The target is an HMA domain-containing protein from Acetobacteraceae.

Target sequence: MRFKIPNMACGGCAKGVTATVREVDPNAVVQVDLEQREVAVETKAADADTLDRALRDAGWKSERLAA

Starting antibody Fv, with its heavy chain (HC) and light chain (LC) each numbered sequentially: VH: QVQLVQSGAEVKKPGASVKVSCKASGYTFTYANVHWVRQAPGQGLEWMGYIYIRRGDTNYHQNFKDRVTMTRDTSISTAYMELSRLRSDDTAVYYCARDGLGSDDGGYFPPWGQGTTVTVSS VL: DIVMSQSPSSLSASVGDRVTITCKSSQSLYSSTYNENLLAWYQQKPGKSPKLLIYWASYRQSGVPDRFSGSGSGTDFTLTISSLQPEDFATYYCQQDDDSSTFGQGTKLEIK

Structure prediction before any mutation:
Amino acid sequence: MRFKIPNMACGGCAKGVTATVREVDPNAVVQVDLEQREVAVETKAADADTLDRALRDAGWKSERLAA
Amino acid sequence: QVQLVQSGAEVKKPGASVKVSCKASGYTFTYANVHWVRQAPGQGLEWMGYIYIRRGDTNYHQNFKDRVTMTRDTSISTAYMELSRLRSDDTAVYYCARDGLGSDDGGYFPPWGQGTTVTVSS
Amino acid sequence: DIVMSQSPSSLSASVGDRVTITCKSSQSLYSSTYNENLLAWYQQKPGKSPKLLIYWASYRQSGVPDRFSGSGSGTDFTLTISSLQPEDFATYYCQQDDDSSTFGQGTKLEIK
């Protein structure tokens, strides 16, 4: 699943996003594209709604992208 | 403005404990982790650990694991580092520093606190 | 722990010189999560907090002058100051910047 995160503007932001995802699933596979402000997550422990809620609760302006 | 403001200088005897505070402002405190780094006189930077502010989970460097406690109070946007069983070689400037920031432009430097001098007199 | 070794430990240089400082890590700093090398460079002046210059090996932090650049990958990294200014005399630290962190021992850059 993929998310656009417009306020992920720097390396520190990317680390915060990654930490938020791994709070939900410590074993999630996370890939960040800072130039596109996107994050890709592979997880068996959480669905997209759970991740989107966690990202938004942490203050990230996340938007789920179509597969 | 993003700021980390630390508590004042401390003078301690060997065997005592010290608790340094780090008050954050200008950003949402739970968006980032707070690291603690110390620097002995004339020496380099030594990473002590961090606290994941949102959950309160910690990751301590092995050299400090038995003596350091890092906490936070999200209601007042403040992180704390407590070091117990102080020795003379714990004399240093102690810094808090933030990683991870929800900034639109990659902004300003990730902030460091101004430092807290802890002197452990023998 | 990842060991971060800086070279040289100190150097003297004149205003206008090109200066290079190297940092070697005991393990690769490449992260597949970020597709980047997790290394930062800091500047510290006496009595002051460290100041972030470079993150992810080569990304210049906002507000840092263009004369500062970072390069390298894997285990070998370089900070370059293309034309030294009077305000650049300081101590420089590299940092492995992942879930845990380790600093290099520092490089003191002195005038003359």

Every structure and binding outcome here is a computed prediction, with no laboratory measurement behind it.

What happens when the starting design takes HC Arg54Tyr, HC Gly100Thr, LC Ser32Asn and LC Asp97Trp? The mutant ranks lower, so the start remains the parent, the best design so far. The edits span four binding loops and remove two charges, but neither antibody has a reliable placement on the target, so contacts cannot explain the result.

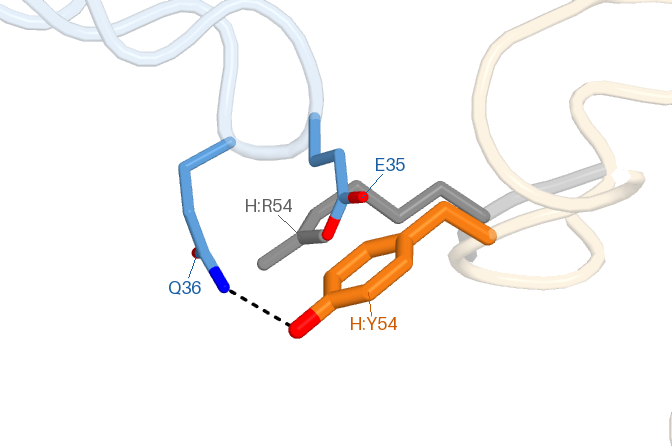
HC Arg54Tyr near target Glu35 and Gln36, with the old binder laid onto the new pose (old side chain gray, new one orange, target blue). Dashes in these pictures mark polar contacts in a single prediction; a bond that most other predictions lack is treated as absent in the text.

How about HC Tyr52Arg and Arg54Leu with LC Tyr34Met and Tyr55Arg? Predicted affinity falls. Three aromatic rings disappear, from CDR-H2, CDR-L1 and the LC framework, but with both poses uncertain, no particular lost contact can be blamed.

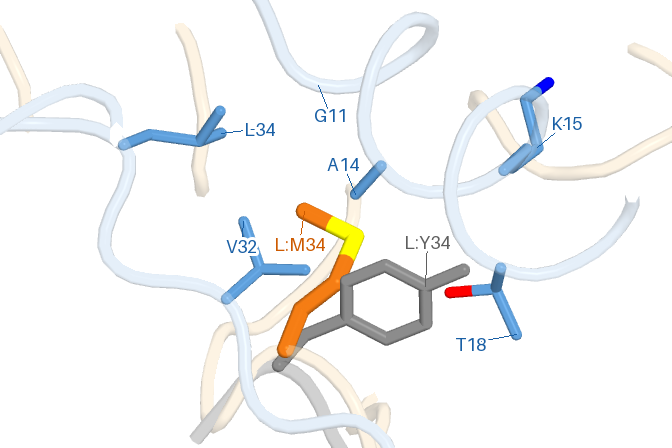
LC Tyr34Met among target Gly11, Ala14, Lys15, Thr18, Val32 and Leu34.

What do HC Gly102Asp and Gly106Leu do alongside LC Thr33Val and Tyr34His? The combination is computed to be unfavorable. Two flexible CDR-H3 glycines gain side chains and CDR-L1 loses two hydroxyls, while the binding mode stays too uncertain to suggest a cause.

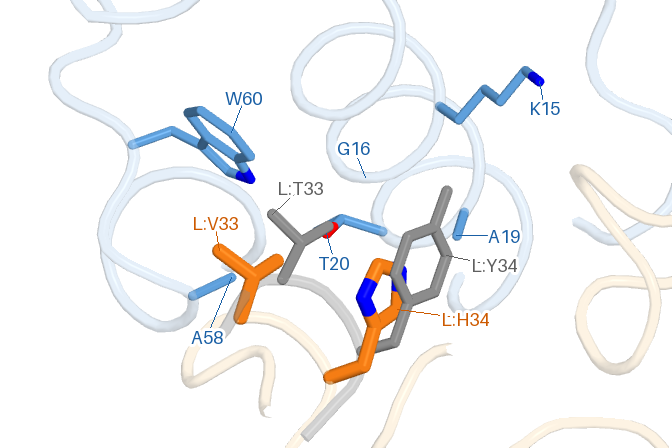
LC Tyr34His and Thr33Val with target Lys15, Ala19, Thr20 and Trp60, the old binder laid onto the new pose.

And HC Gly102Phe on its own? Predicted affinity rises, and this mutant becomes the parent. The complex now has a well-defined pose, in which the new CDR-H3 ring rests against target Asn7, Gly59 and Trp60. Glycine has no side chain to offer that patch, so phenylalanine probably supplies a missing hydrophobic anchor.

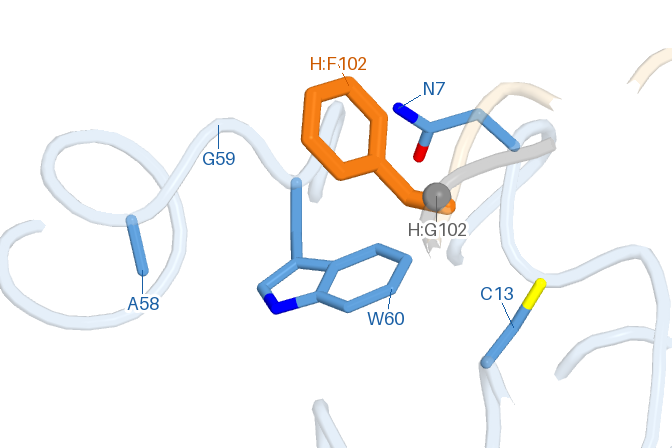
HC Gly102Phe beside target Asn7, Cys13, Ala58, Gly59 and Trp60.

How does LC Ser32Arg fare in CDR-L1? It ranks below the new parent. The serine only grazes target Gln31, yet with arginine the pose becomes uncertain. So light a contact does little to explain the setback.

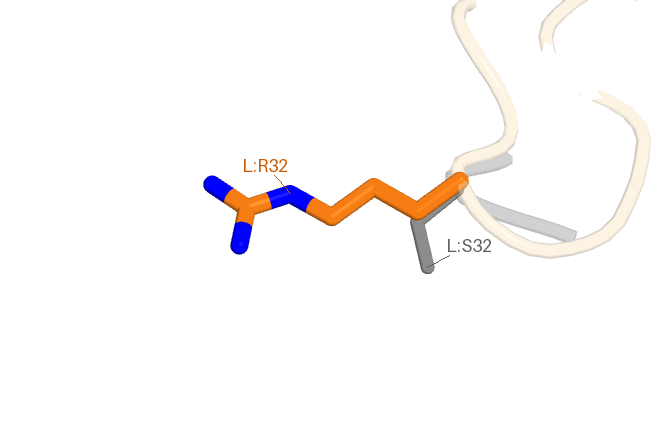
LC Ser32Arg, with no target residue close enough to be drawn.

What comes of combining HC Tyr31Ala, LC Trp56Val and LC Asp97Tyr? Predicted affinity falls sharply. In the parent, HC Tyr31 in CDR-H1 lies against target Ala58 and Gly59, LC Trp56 in CDR-L2 covers target Gly11, Ala14 and Leu34, and LC Asp97 in CDR-L3 forms a salt bridge with target Lys15. The mutant gives up two rings and that charge, and has no dependable pose. Any of these losses could contribute.

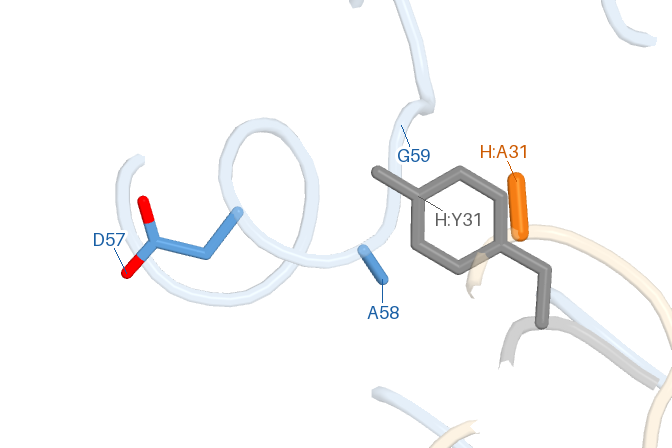
HC Tyr31Ala next to target Asp57, Ala58 and Gly59.

What if the only edit is LC Trp56Asn? This is predicted to be very harmful. The broad indole spans target Gly11, Ala14 and Leu34, whereas the asparagine mutant cannot be placed reliably. A small polar amide is probably a poor substitute on such a nonpolar surface, and the earlier valine may also have been too small.

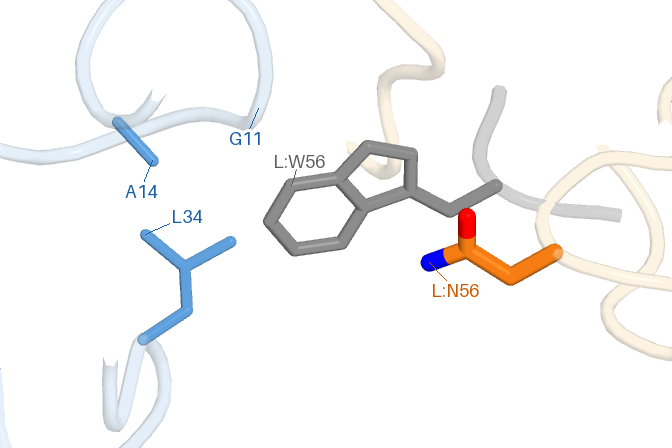
LC Trp56Asn facing target Gly11, Ala14 and Leu34.

Where do HC Phe29Ser and Asp99Glu lead when joined by LC Ser32Arg and Glu36Ala? The mutant ranks far higher, and all four edits pass into the parent. HC Glu99 in CDR-H3 keeps the salt bridge to target Lys15 with a side chain one carbon longer. LC Arg32 only brushes target Gln31, as serine did, and neither HC position 29 nor LC position 36 has a lasting target contact before or after.

The new contacts appear elsewhere: HC Tyr31 reaches target Thr20 and Glu23, and HC Tyr52 meets target Ala19. The loops may be settling differently, though no single edit can take the credit. LC Ser32Arg was unfavorable alone, so its effect either depends on context or is outweighed here.

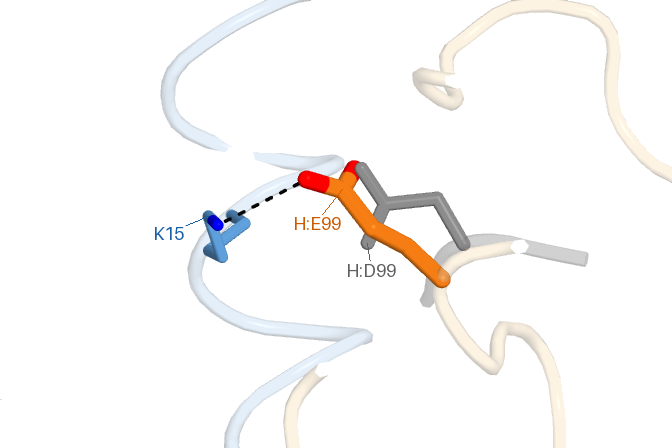
HC Asp99Glu with target Lys15.

What is the effect of HC Gly100Gln, HC Tyr108Arg and LC Tyr34Pro? They are computed to be strongly unfavorable. The parent's LC Tyr34 nestles against target Ala14, Lys15 and Val32 and hydrogen bonds to target Thr18, roles that proline is poorly equipped to fill. HC Gly100 skims target Cys10, Gly12 and Cys13, where glutamine might be crowded, while HC Tyr108 has no stable contact. The mutant's pose is unresolved, and these effects cannot be separated.

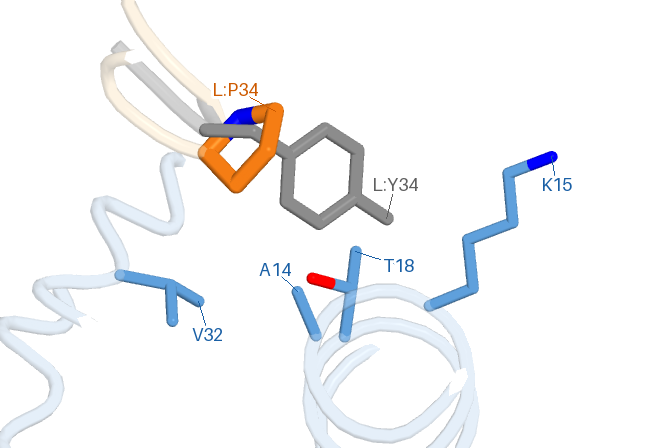
LC Tyr34Pro beside target Ala14, Lys15, Thr18 and Val32.

How does the parent respond to HC Tyr52Gly, HC Leu101Tyr and LC Tyr59Ser? Its predicted affinity drops steeply. Beforehand, HC Tyr52 leans on target Ala19 and Glu23, HC Leu101 fits against target Gly12, Cys13 and Trp60, and LC Tyr59 just reaches target Glu35. None of the replacements holds a steady contact. Two rings are lost, and the added one may be too bulky for the leucine's niche.

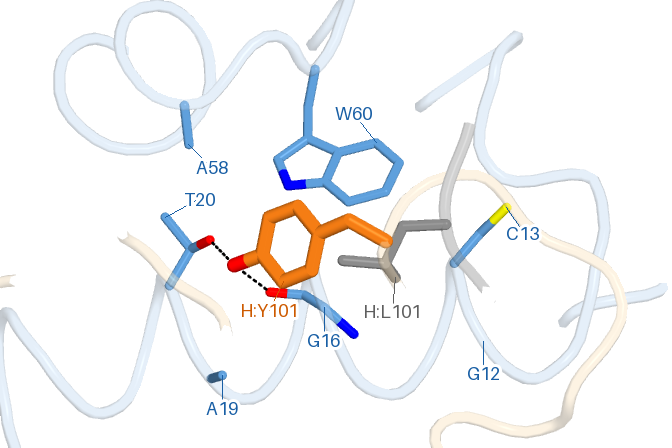
HC Leu101Tyr among target Gly12, Cys13, Gly16, Ala19, Thr20, Ala58 and Trp60.

What if HC Ser29Phe, HC Glu99Asp and LC Ala36Glu restore three original residues, with HC Asp104Gly added? This mutant ranks far lower. Of the four parent residues, only HC Glu99 consistently engages the target, at Lys15, and the mutant has no trustworthy pose. That fits the idea that the three undone edits matter as a group, although the new CDR-H3 glycine could also be responsible.

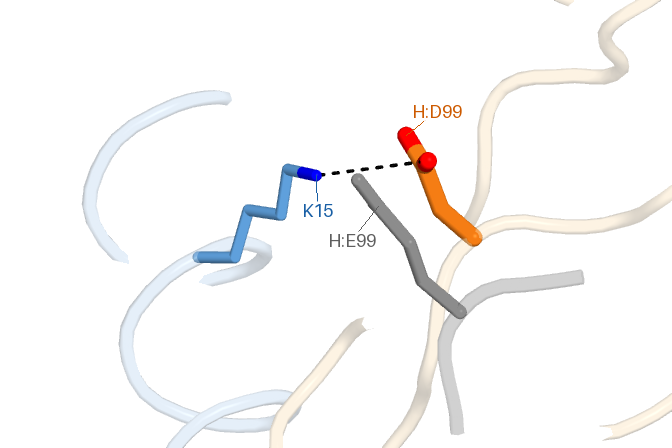
HC Glu99Asp opposite target Lys15.

And HC Glu99Asp and LC Ala36Glu together with HC Asp105Gly? The set is predicted to be harmful. HC Asp99 still forms the salt bridge and also presses against target Lys15, HC Gly105 picks up a faint contact with target Asn7, and LC position 36 remains disengaged. The contacts give no clear reason for the decline, so keeping a salt bridge does not by itself preserve a design's rank.

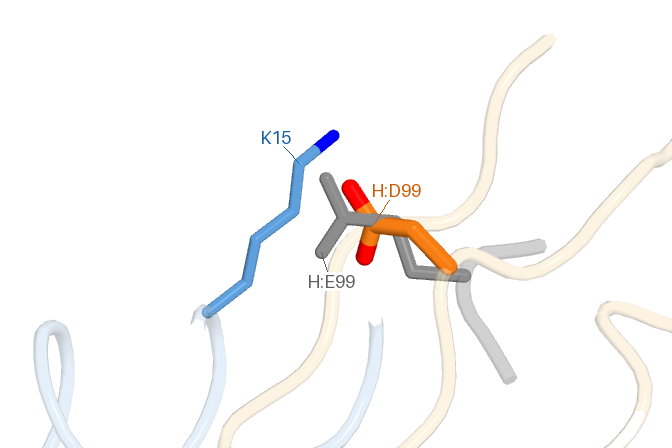
HC Glu99Asp and target Lys15 in close-up.

What follows from HC Arg54His, Arg55Ile and Gly107Glu? The trio is computed to be favorable and is carried forward. Both CDR-H2 arginines had formed salt bridges with target Glu23. Now HC His54 hydrogen bonds to it, and both new side chains sit against it. HC Glu107, like the glycine it replaces, has no persistent contact, while LC Asp97 gains a backbone hydrogen bond with target Lys15. Shorter side chains may suit this site better than two flexible, mutually repelling arginines, but the edits are not tested separately.

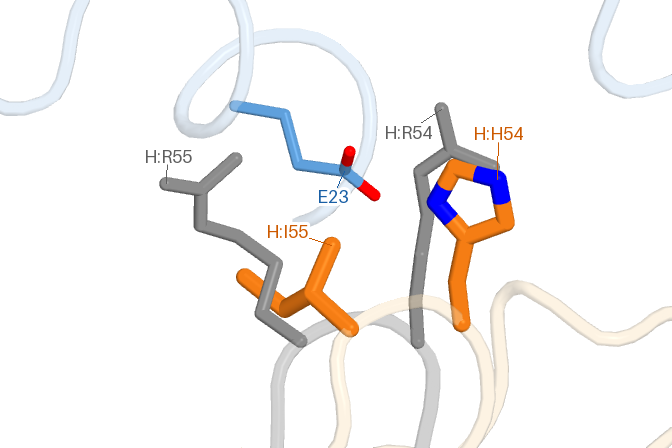
HC Arg54His and Arg55Ile around target Glu23.

What does HC Glu99Trp do alone? Predicted affinity falls a long way. Glutamate pairs with target Lys15, whereas tryptophan cannot form that salt bridge and leaves the pose in doubt. Lost charge, added bulk or both are the likely causes.

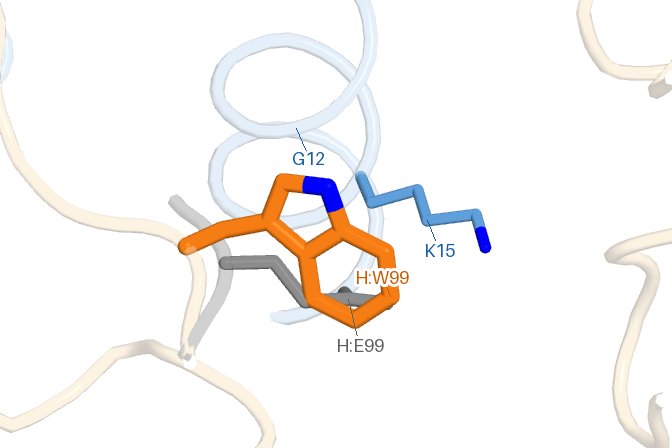
HC Glu99Trp near target Gly12 and Lys15, with the mutant laid onto the parent's pose.

How do HC Ser29Thr, Glu99Arg and Phe109Leu perform with LC Thr33Ala? They rank far below the parent. There, HC Ser29 grazes target Ala58, HC Phe109 has no regular contact, and LC Thr33 rests on target Val30 while sharing a backbone hydrogen bond with target Val32. The mutant lacks a clear placement. Turning HC Glu99 positive beside its partner, target Lys15, is a plausible cause, though the other edits may contribute.

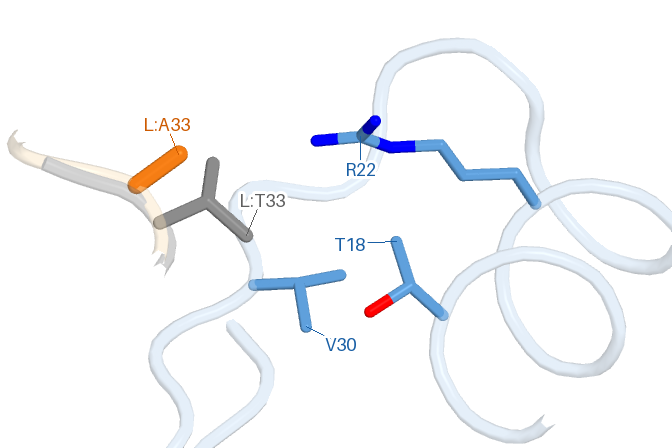
LC Thr33Ala near target Thr18, Arg22 and Val30, with the mutant laid onto the parent's pose.

What about LC Tyr34Asn by itself? It is computed to be highly unfavorable. Tyrosine touches target Ala14, Lys15 and Val32 while hydrogen bonding to target Thr18, and with asparagine no convincing pose remains. An amide can hydrogen bond too, so the ring's surface and reach are probably what count.

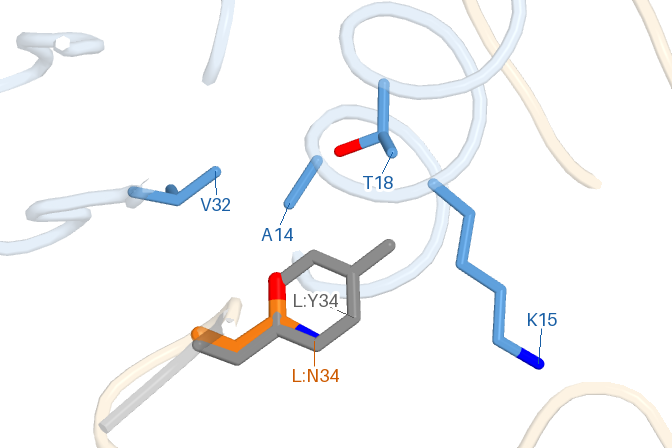
LC Tyr34Asn with target Ala14, Lys15, Thr18 and Val32.

The best design overall carries HC Phe29Ser, Arg54His, Arg55Ile, Asp99Glu, Gly102Phe and Gly107Glu, plus LC Ser32Arg and Glu36Ala. It ranks far higher than the start, and its interface is predicted with confidence.

Final sequence: VH: QVQLVQSGAEVKKPGASVKVSCKASGYTSTYANVHWVRQAPGQGLEWMGYIYIHIGDTNYHQNFKDRVTMTRDTSISTAYMELSRLRSDDTAVYYCAREGLFSDDGEYFPPWGQGTTVTVSS VL: DIVMSQSPSSLSASVGDRVTITCKSSQSLYSRTYNANLLAWYQQKPGKSPKLLIYWASYRQSGVPDRFSGSGSGTDFTLTISSLQPEDFATYYCQQDDDSSTFGQGTKLEIK

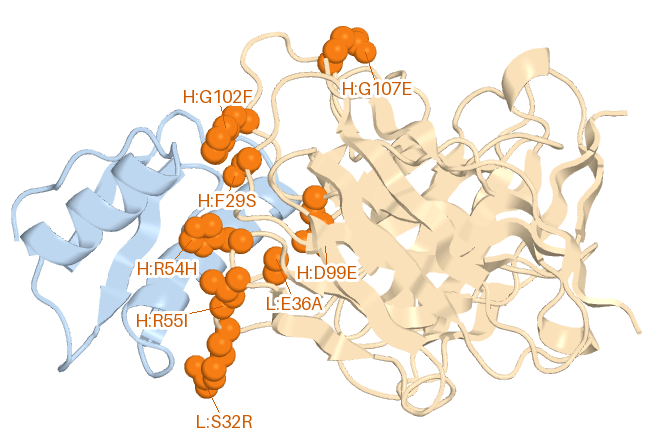
The whole final complex, with the target pale blue, the binder pale orange and side chains that differ from the start as orange spheres.

For this target, the predictions favor aromatic side chains at three sites, each supported by a single edit: HC Phe102 on target Gly59 and Trp60, LC Trp56 on target Gly11, Ala14 and Leu34, and LC Tyr34 between the helix bearing target Lys15 and the strand bearing target Val32. They also favor acids around target Lys15, supplied by HC Glu99 and LC Asp97. Glutamate looks preferable to aspartate at HC position 99, though that comparison always involves other edits.

With less direct support, the predictions favor surrounding target Glu23 with packing and hydrogen bonds from HC Tyr31, Tyr52, His54 and Ile55. The modelled interface is completed by LC Tyr55 and Tyr59 around target Leu34, a salt bridge from HC Asp104 to target Lys61, and backbone hydrogen bonds from HC Gly100 to target Gly12 and from LC Thr33 to target Val32. The changes to avoid, by these predictions, are shrinking the interface aromatics and placing bulky or positive residues at HC position 99. Enlarging HC Gly100 or Leu101 also looks risky, although that evidence comes only from combined edits.